Scientist: The target is a bacterial DUF3791 domain-containing protein: MKYNVRDILEYIIALVNEFAKKFNLTDVQAYRYIRIHKGVTFIEENYGIIHTLDFDEAVNSVAMFCRRVGGAL

The starting antibody Fv is: VH: EVQLVQSGAEVKKPGSSVKVSCKASGYTLSGGISSWVRQAPGQGLEWMGEIIGPLGMLYYAQKFQGRVTITADESTSTAYMELSSLRSEDTAVYYCARLFSTASSISLYWGQGTLVTVSS VL: NFMLTQPHSVSESPGKTVTISCTRSSGSIGRHYVQWYQQRPGSAPTTVIYRNSDRPSGVPDRFSGSIDSSSNSASLTISGLKTEDEADYYCQSKDSSIDISVFGGGTKLTVL

Predicted starting complex, target first:
Amino acid sequence: MKYNVRDILEYIIALVNEFAKKFNLTDVQAYRYIRIHKGVTFIEENYGIIHTLDFDEAVNSVAMFCRRVGGAL
Amino acid sequence: EVQLVQSGAEVKKPGSSVKVSCKASGYTLSGGISSWVRQAPGQGLEWMGEIIGPLGMLYYAQKFQGRVTITADESTSTAYMELSSLRSEDTAVYYCARLFSTASSISLYWGQGTLVTVSS
Amino acid sequence: NFMLTQPHSVSESPGKTVTISCTRSSGSIGRHYVQWYQQRPGSAPTTVIYRNSDRPSGVPDRFSGSIDSSSNSASLTISGLKTEDEADYYCQSKDSSIDISVFGGGTKLTVL
Repeated sequence: MKYNVRDILEYIIALVNEFAKKFNLTDVQAYRYIRIHKGVTFIEENYGIIHTLDFDEAVNSVAMFCRRVGGAL
Repeated sequence: EVQLVQSGAEVKKPGSSVKVSCKASGYTLSGGISSWVRQAPGQGLEWMGEIIGPLGMLYYAQKFQGRVTITADESTSTAYMELSSLRSEDTAVYYCARLFSTASSISLYWGQGTLVTVSS
Repeated sequence: NFMLTQPHSVSESPGKTVTISCTRSSGSIGRHYVQWYQQRPGSAPTTVIYRNSDRPSGVPDRFSGSIDSSSNSASLTISGLKTEDEADYYCQSKDSSIDISVFGGGTKLTVL
């Protein structure tokens, strides 16, 4: 079975919101940062594992990935 | 049916290293989280670290930082844990544990354990 | 760092219900998933609860997990106790702020 695309999109929205809270950003700022550093693709491709993590762990994992790709946060 | 099969028991001298393998039959490691846990004789479970293969993320317990290396080989569905500078207090059974996720289920498996004895 | 505190041992009679607690020393228990593992003597652990309350396939429904925010604790409840439930039980959770996972000290369940 494949994951439902709607579930993935809803998850990305929730994860961006949690990322924004952690880094004291607006949702727009957080989304742009994550997207520019290939984080949206990273979440989509790895949804099966990322959604098993609690949001603090998921946010930390996305932040670490984005820093590896060149992000400043 | 997934099984995690670990490498055999080892007897090691202090100061040496040990590398324990954990092979998953029937699945690739690319879809899972591989964790390493040890248990000294008569003691509880102790988390050593984990690798989240698809994410390229590695986490180590502070106690083992600098002595433990966790790796994975996706082509052989095998995870590895190497512990260096062995001491007698590292004598323990070393377990691998794996989490796999699909759209229909989350599966959690444990290897049979590997006894590592460190003695002079 | 944080600790997960479990009672050292609990006992109860066959057919009865036992609850094993797992209290988190700092940070909120509800922020991070709690897993529960069973280890029978001489065997590798098995997972009986993951993500607070979910049972893996093959785990009897008499095993249940719960979270209590007011006491900052998780609980494993085993109803209809059987002699085969005699084992060590460990809780486990994470602290993502320092990227570690912690096991509780373990609880020996005796079925008398």

Where do they meet?

Colleague: Numbering runs sequentially along each chain, with HC for heavy and LC for light. CDR-H3 meets the target's N-terminus, G48 and T52, while CDR-H2 covers a helical surface including target F42 and M64. The LC faces the target's acidic D54, D56 and E57. All structures and outcomes here come from computational prediction, not from experiment.

Scientist: Each variant builds on the best design so far, the template. What about LC R51L, where the CDR-L2 arginine grazes target H51 and T52?

Colleague: Predicted binding is greatly reduced, and no reliable pose emerges. Such light contact hardly explains that, though positive charge may help near an acidic surface.

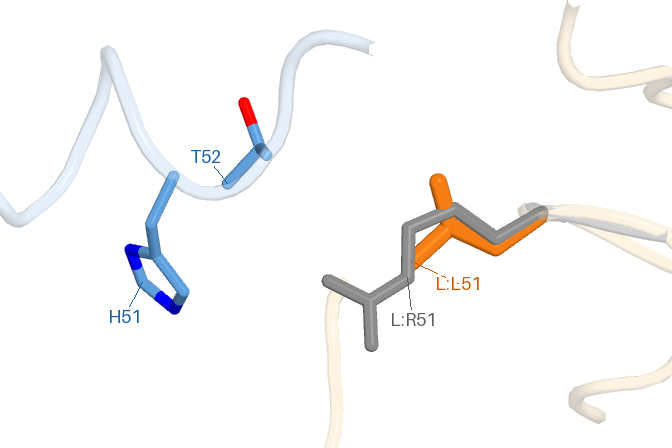
LC R51L laid onto the template's pose near target H51 and T52, with the old side chain gray, the new one orange and target residues blue. Dashes in these pictures mark polar contacts in a single prediction; the text goes by what most predictions agree on, which may be fewer bonds.

Scientist: HC A103 in CDR-H3 rests against target M1, K2 and Y3. What does A103P do?

Colleague: The modelled interface improves, and this becomes the template. Proline keeps the same neighbours, while HC L55 gains contact with target I49. The ring probably steadies the loop in a suitable shape.

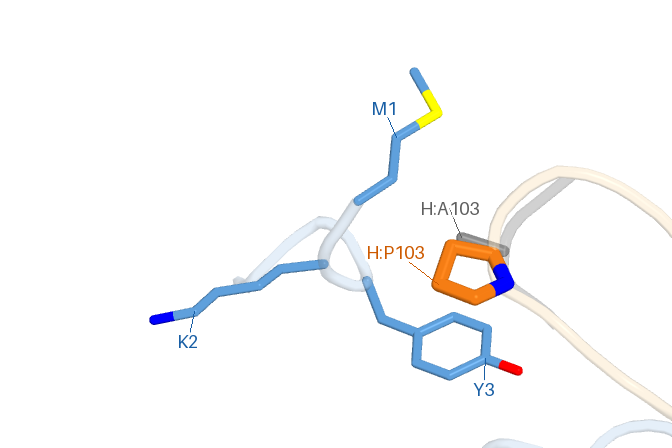
HC A103P beside target M1, K2 and Y3.

Scientist: And LC K94R? That CDR-L3 lysine forms a salt bridge with target E57.

Colleague: It is a far poorer predicted binder, with no dependable placement. The charge is retained, so arginine's longer reach and broader tip may be what fits badly.

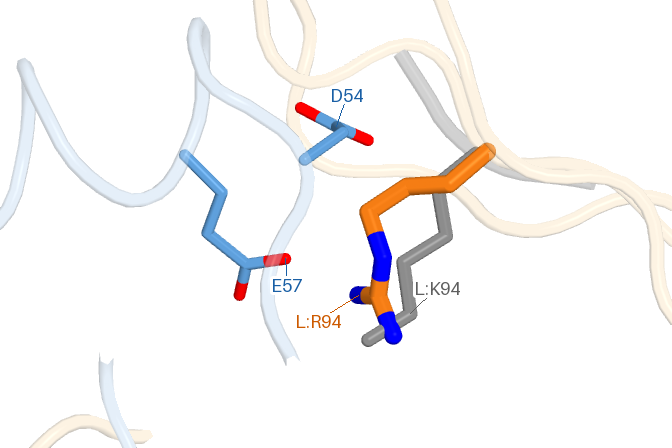
LC K94R with target D54 and E57.

Scientist: In this template LC R51 lies against target T52. How does R51T fare?

Colleague: The modelled interface deteriorates sharply, leaving the pose uncertain. Neither a hydrophobic nor a small polar replacement serves, suggesting that arginine's charge or length matters.

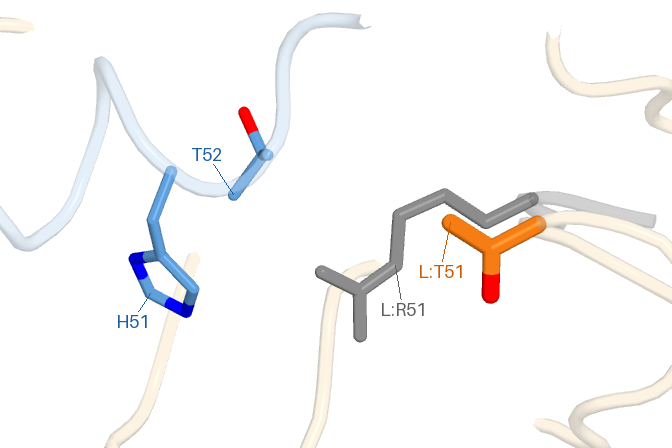
LC R51T laid onto the template's pose near target H51 and T52.

Scientist: HC S101 in CDR-H3 hydrogen-bonds to target Y3 and the backbone of target G48. What happens with S101Q?

Colleague: Predicted binding is reduced. Glutamine touches target G48, H51 and T52 and bonds to Y3 through its own backbone, but serine's side-chain bonds are gone. The extra packing apparently cannot replace them.

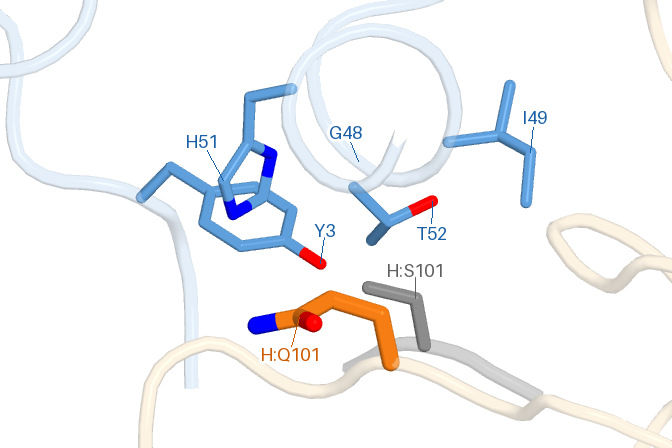
HC S101Q among target Y3, G48, I49, H51 and T52.

Scientist: What of LC Y33I, where the CDR-L1 tyrosine leans on target L53 and D54?

Colleague: It is expected to be a much weaker binder and cannot be placed with confidence. A short, branched side chain probably cannot cover the surface that the flat ring does.

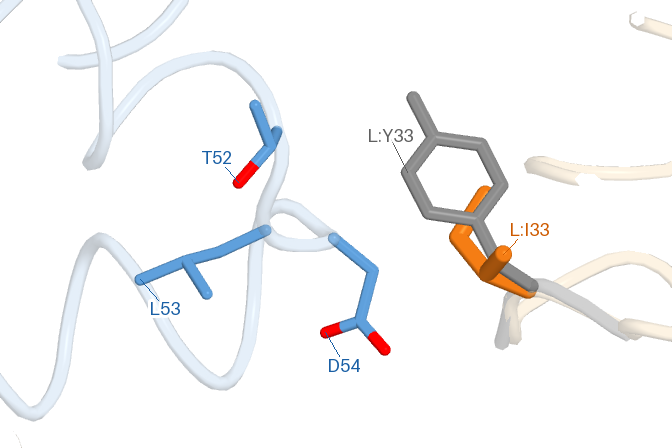
LC Y33I laid onto the template's pose near target T52, L53 and D54.

Scientist: And HC S101Y, replacing the serine bonded to target Y3 and G48?

Colleague: Predicted binding is greatly reduced, with no trustworthy pose. Tyrosine keeps a hydroxyl, but its ring likely carries it too far out and crowds the site.

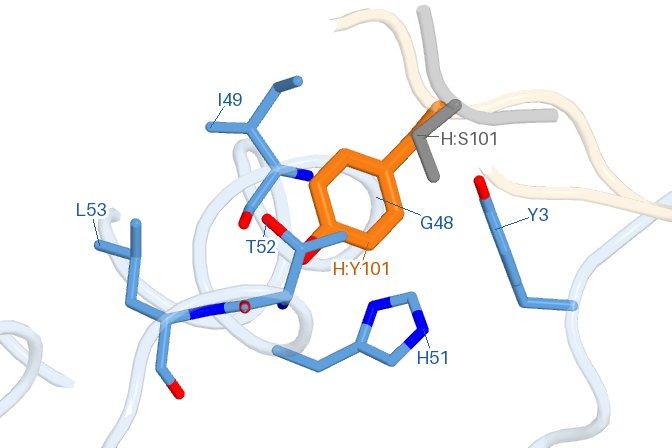
HC S101Y laid onto the template's pose near target Y3, G48, I49 and H51 to L53.

Scientist: LC D99 in CDR-L3 has no consistent contact with the target. What does D99N do?

Colleague: It is a better predicted binder and becomes the template. Asparagine makes no lasting contact either. Target D54 exchanges a hydrogen bond with LC H32 for one with LC S96, and HC I52 loses contact with target L53. Removing a negative charge may ease repulsion from the acidic patch, though the contacts don't establish that.

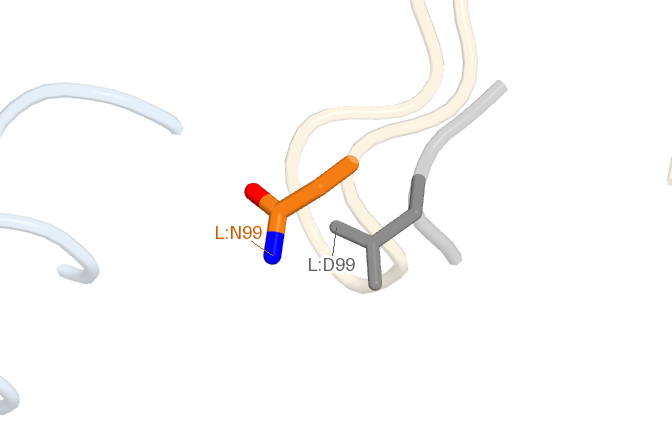
LC D99N, with no target residue close enough to draw.

Scientist: How about HC G32N? That CDR-H1 glycine only brushes target I49.

Colleague: The modelled interface deteriorates severely, and no clear pose remains. The contacts say little about why; perhaps the loop needs glycine's backbone freedom or lacks room for a side chain.

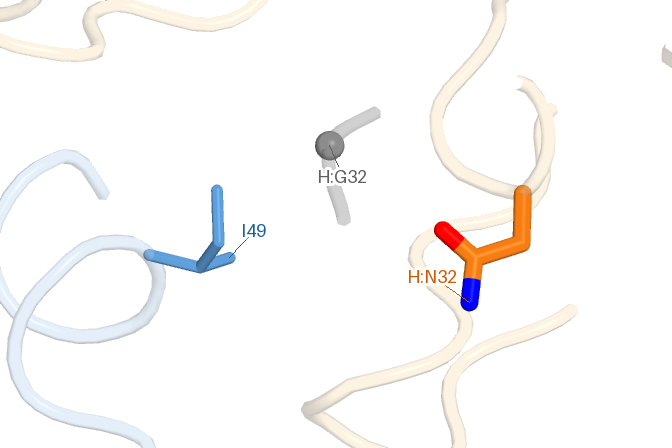
HC G32N laid onto the template's pose near target I49.

Scientist: HC L55 in CDR-H2 nestles against target F42, N46 and I49. What follows from L55T?

Colleague: It is a much poorer predicted binder. Threonine keeps target F42 and makes a backbone bond to R68, but loses N46 and I49. New contacts elsewhere, including HC P54 with target N46, don't compensate. This patch seems to need leucine's larger hydrophobic surface.

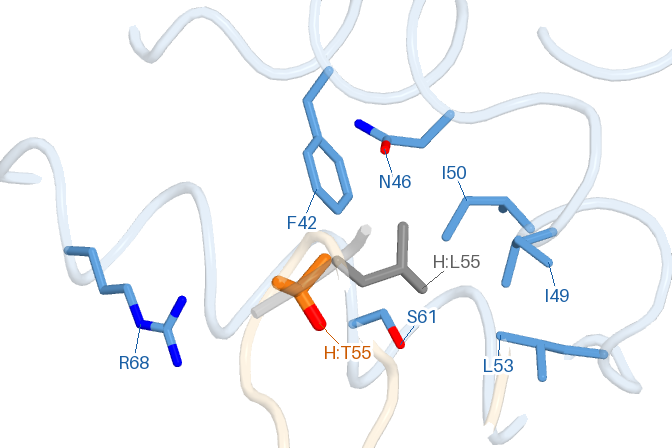
HC L55T with nearby target residues, including F42, N46, I49 and R68.

Scientist: Nearby, HC M57 lies on target S61 and M64. What about M57I?

Colleague: It is expected to be a weaker binder. Isoleucine touches the same pair, but HC L55 loses target I49, even as hydrogen bonds form elsewhere to target R68 and D54. Branching near the backbone may shift the loop where flexible methionine fits easily.

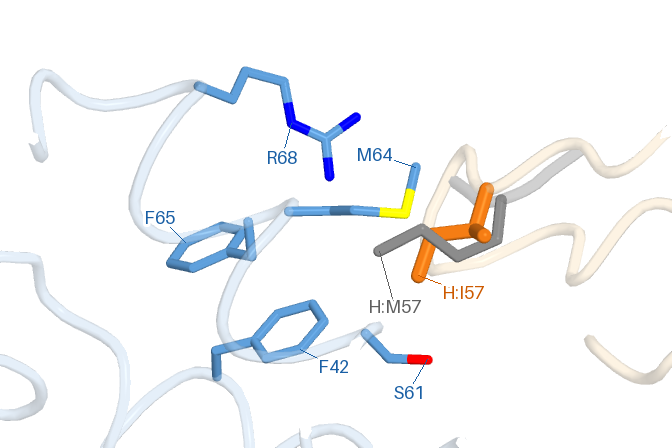
HC M57I with target F42, S61, M64, F65 and R68.

Scientist: And HC P103G, at the proline against target M1, K2 and Y3?

Colleague: Predicted binding is reduced. Glycine offers only a backbone bond to target Y3, while HC T102 loses its own bond to that residue. Less packing and a looser loop are plausible causes.

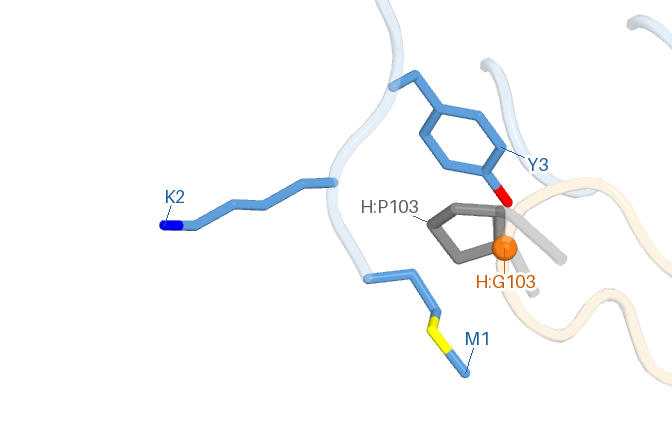
HC P103G beside target M1, K2 and Y3.

Scientist: What does HC S101E do, given the serine's bonds to target Y3 and G48?

Colleague: The modelled interface deteriorates greatly. Glutamate still touches target G48, but both bonds vanish, as does the one from HC T102 to target Y3. Bonds gained elsewhere to target R68 and D54 don't offset this. Together with glutamine and tyrosine, it suggests that larger side chains don't fit, and burying a charge may add to the cost.

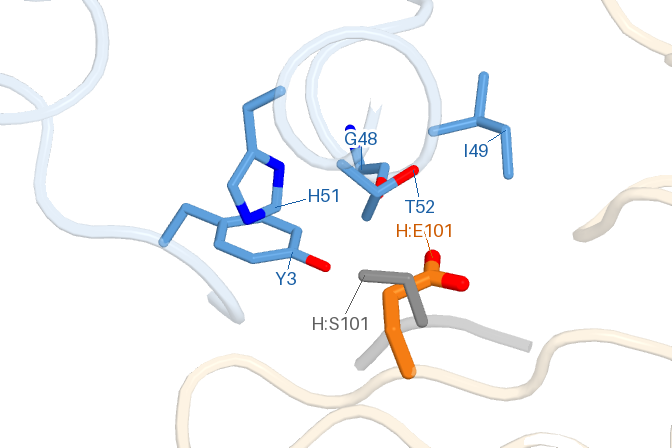
HC S101E among target Y3, G48, I49, H51 and T52.

Scientist: HC G53 in CDR-H2 has no stable partner on the target. How does G53P fare?

Colleague: Predicted binding is improved, and the edit joins the template. Proline has no stable partner either, but the HC L55 backbone now bonds to target R68, and LC H32 to target D54. Those bonds also appear in poorer variants, so stiffening of the loop may be the better explanation.

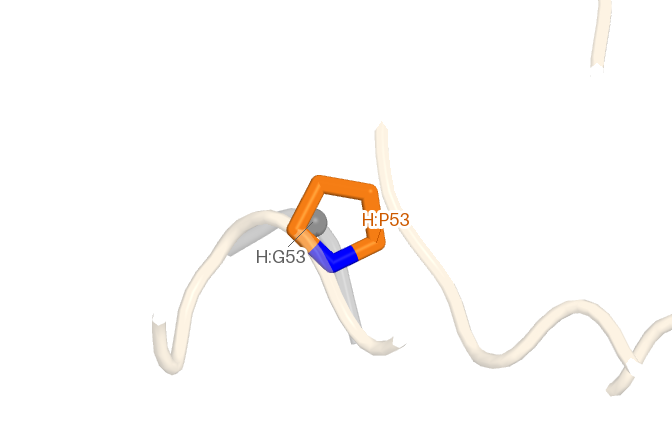
HC G53P, with no target residue close enough to draw.

Scientist: What about HC P103A, restoring alanine where proline meets target M1, K2 and Y3?

Colleague: It is a poorer predicted binder, so proline stays. Alanine touches the same residues, which supports the idea that proline contributes through backbone shape.

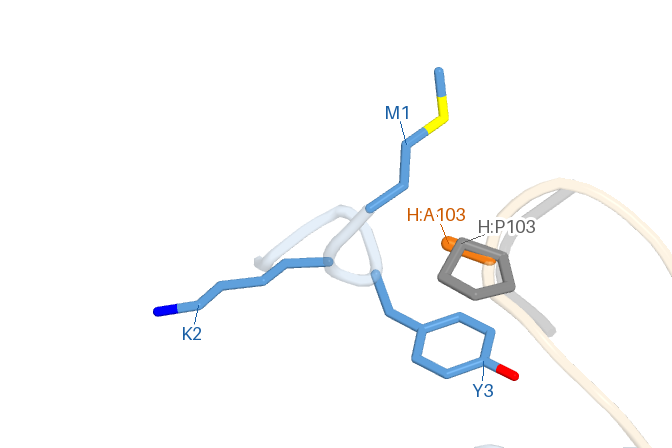
HC P103A beside target M1, K2 and Y3.

Scientist: Where does that leave the design?

Colleague: The best design carries HC G53P+A103P and LC D99N. It is a far better predicted binder than the start, with a confidently modelled interface. Its sequence is: VH: EVQLVQSGAEVKKPGSSVKVSCKASGYTLSGGISSWVRQAPGQGLEWMGEIIPPLGMLYYAQKFQGRVTITADESTSTAYMELSSLRSEDTAVYYCARLFSTPSSISLYWGQGTLVTVSS VL: NFMLTQPHSVSESPGKTVTISCTRSSGSIGRHYVQWYQQRPGSAPTTVIYRNSDRPSGVPDRFSGSIDSSSNSASLTISGLKTEDEADYYCQSKDSSINISVFGGGTKLTVL

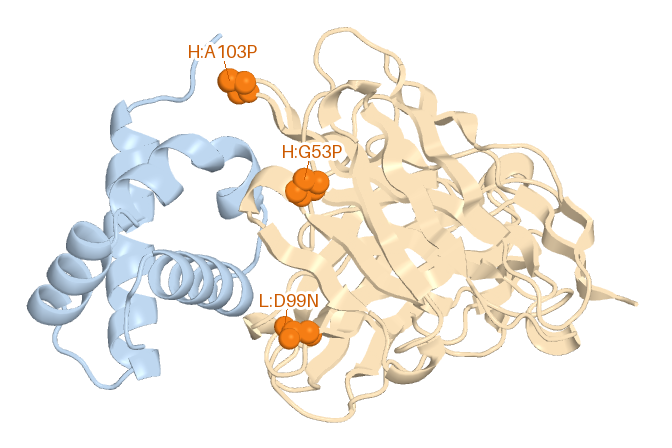
The whole final complex, with the target pale blue, the binder pale orange, and HC P53, HC P103 and LC N99 as orange spheres.

Scientist: So what does this target want from a binder?

Colleague: The predictions favor a small hydrogen-bonding serine at HC 101 for target Y3 and G48, with proline at HC 103 against the N-terminus. On the helical surface they favor leucine at HC 55 and flexible methionine at HC 57, backed by proline at HC 53.

Around the acidic patch, they favor lysine at LC 94 for target E57, an aromatic ring at LC 33 over target L53 and D54, arginine at LC 51 and neutral asparagine at LC 99. LC R31, H32 and S96 also engage this patch, though no variant tests them.

They disfavor enlarging HC S101 or G32, loosening HC 103, putting short branched residues at HC 55, HC 57 or LC 33, removing the arginine at LC 51, and even exchanging lysine for arginine at LC 94.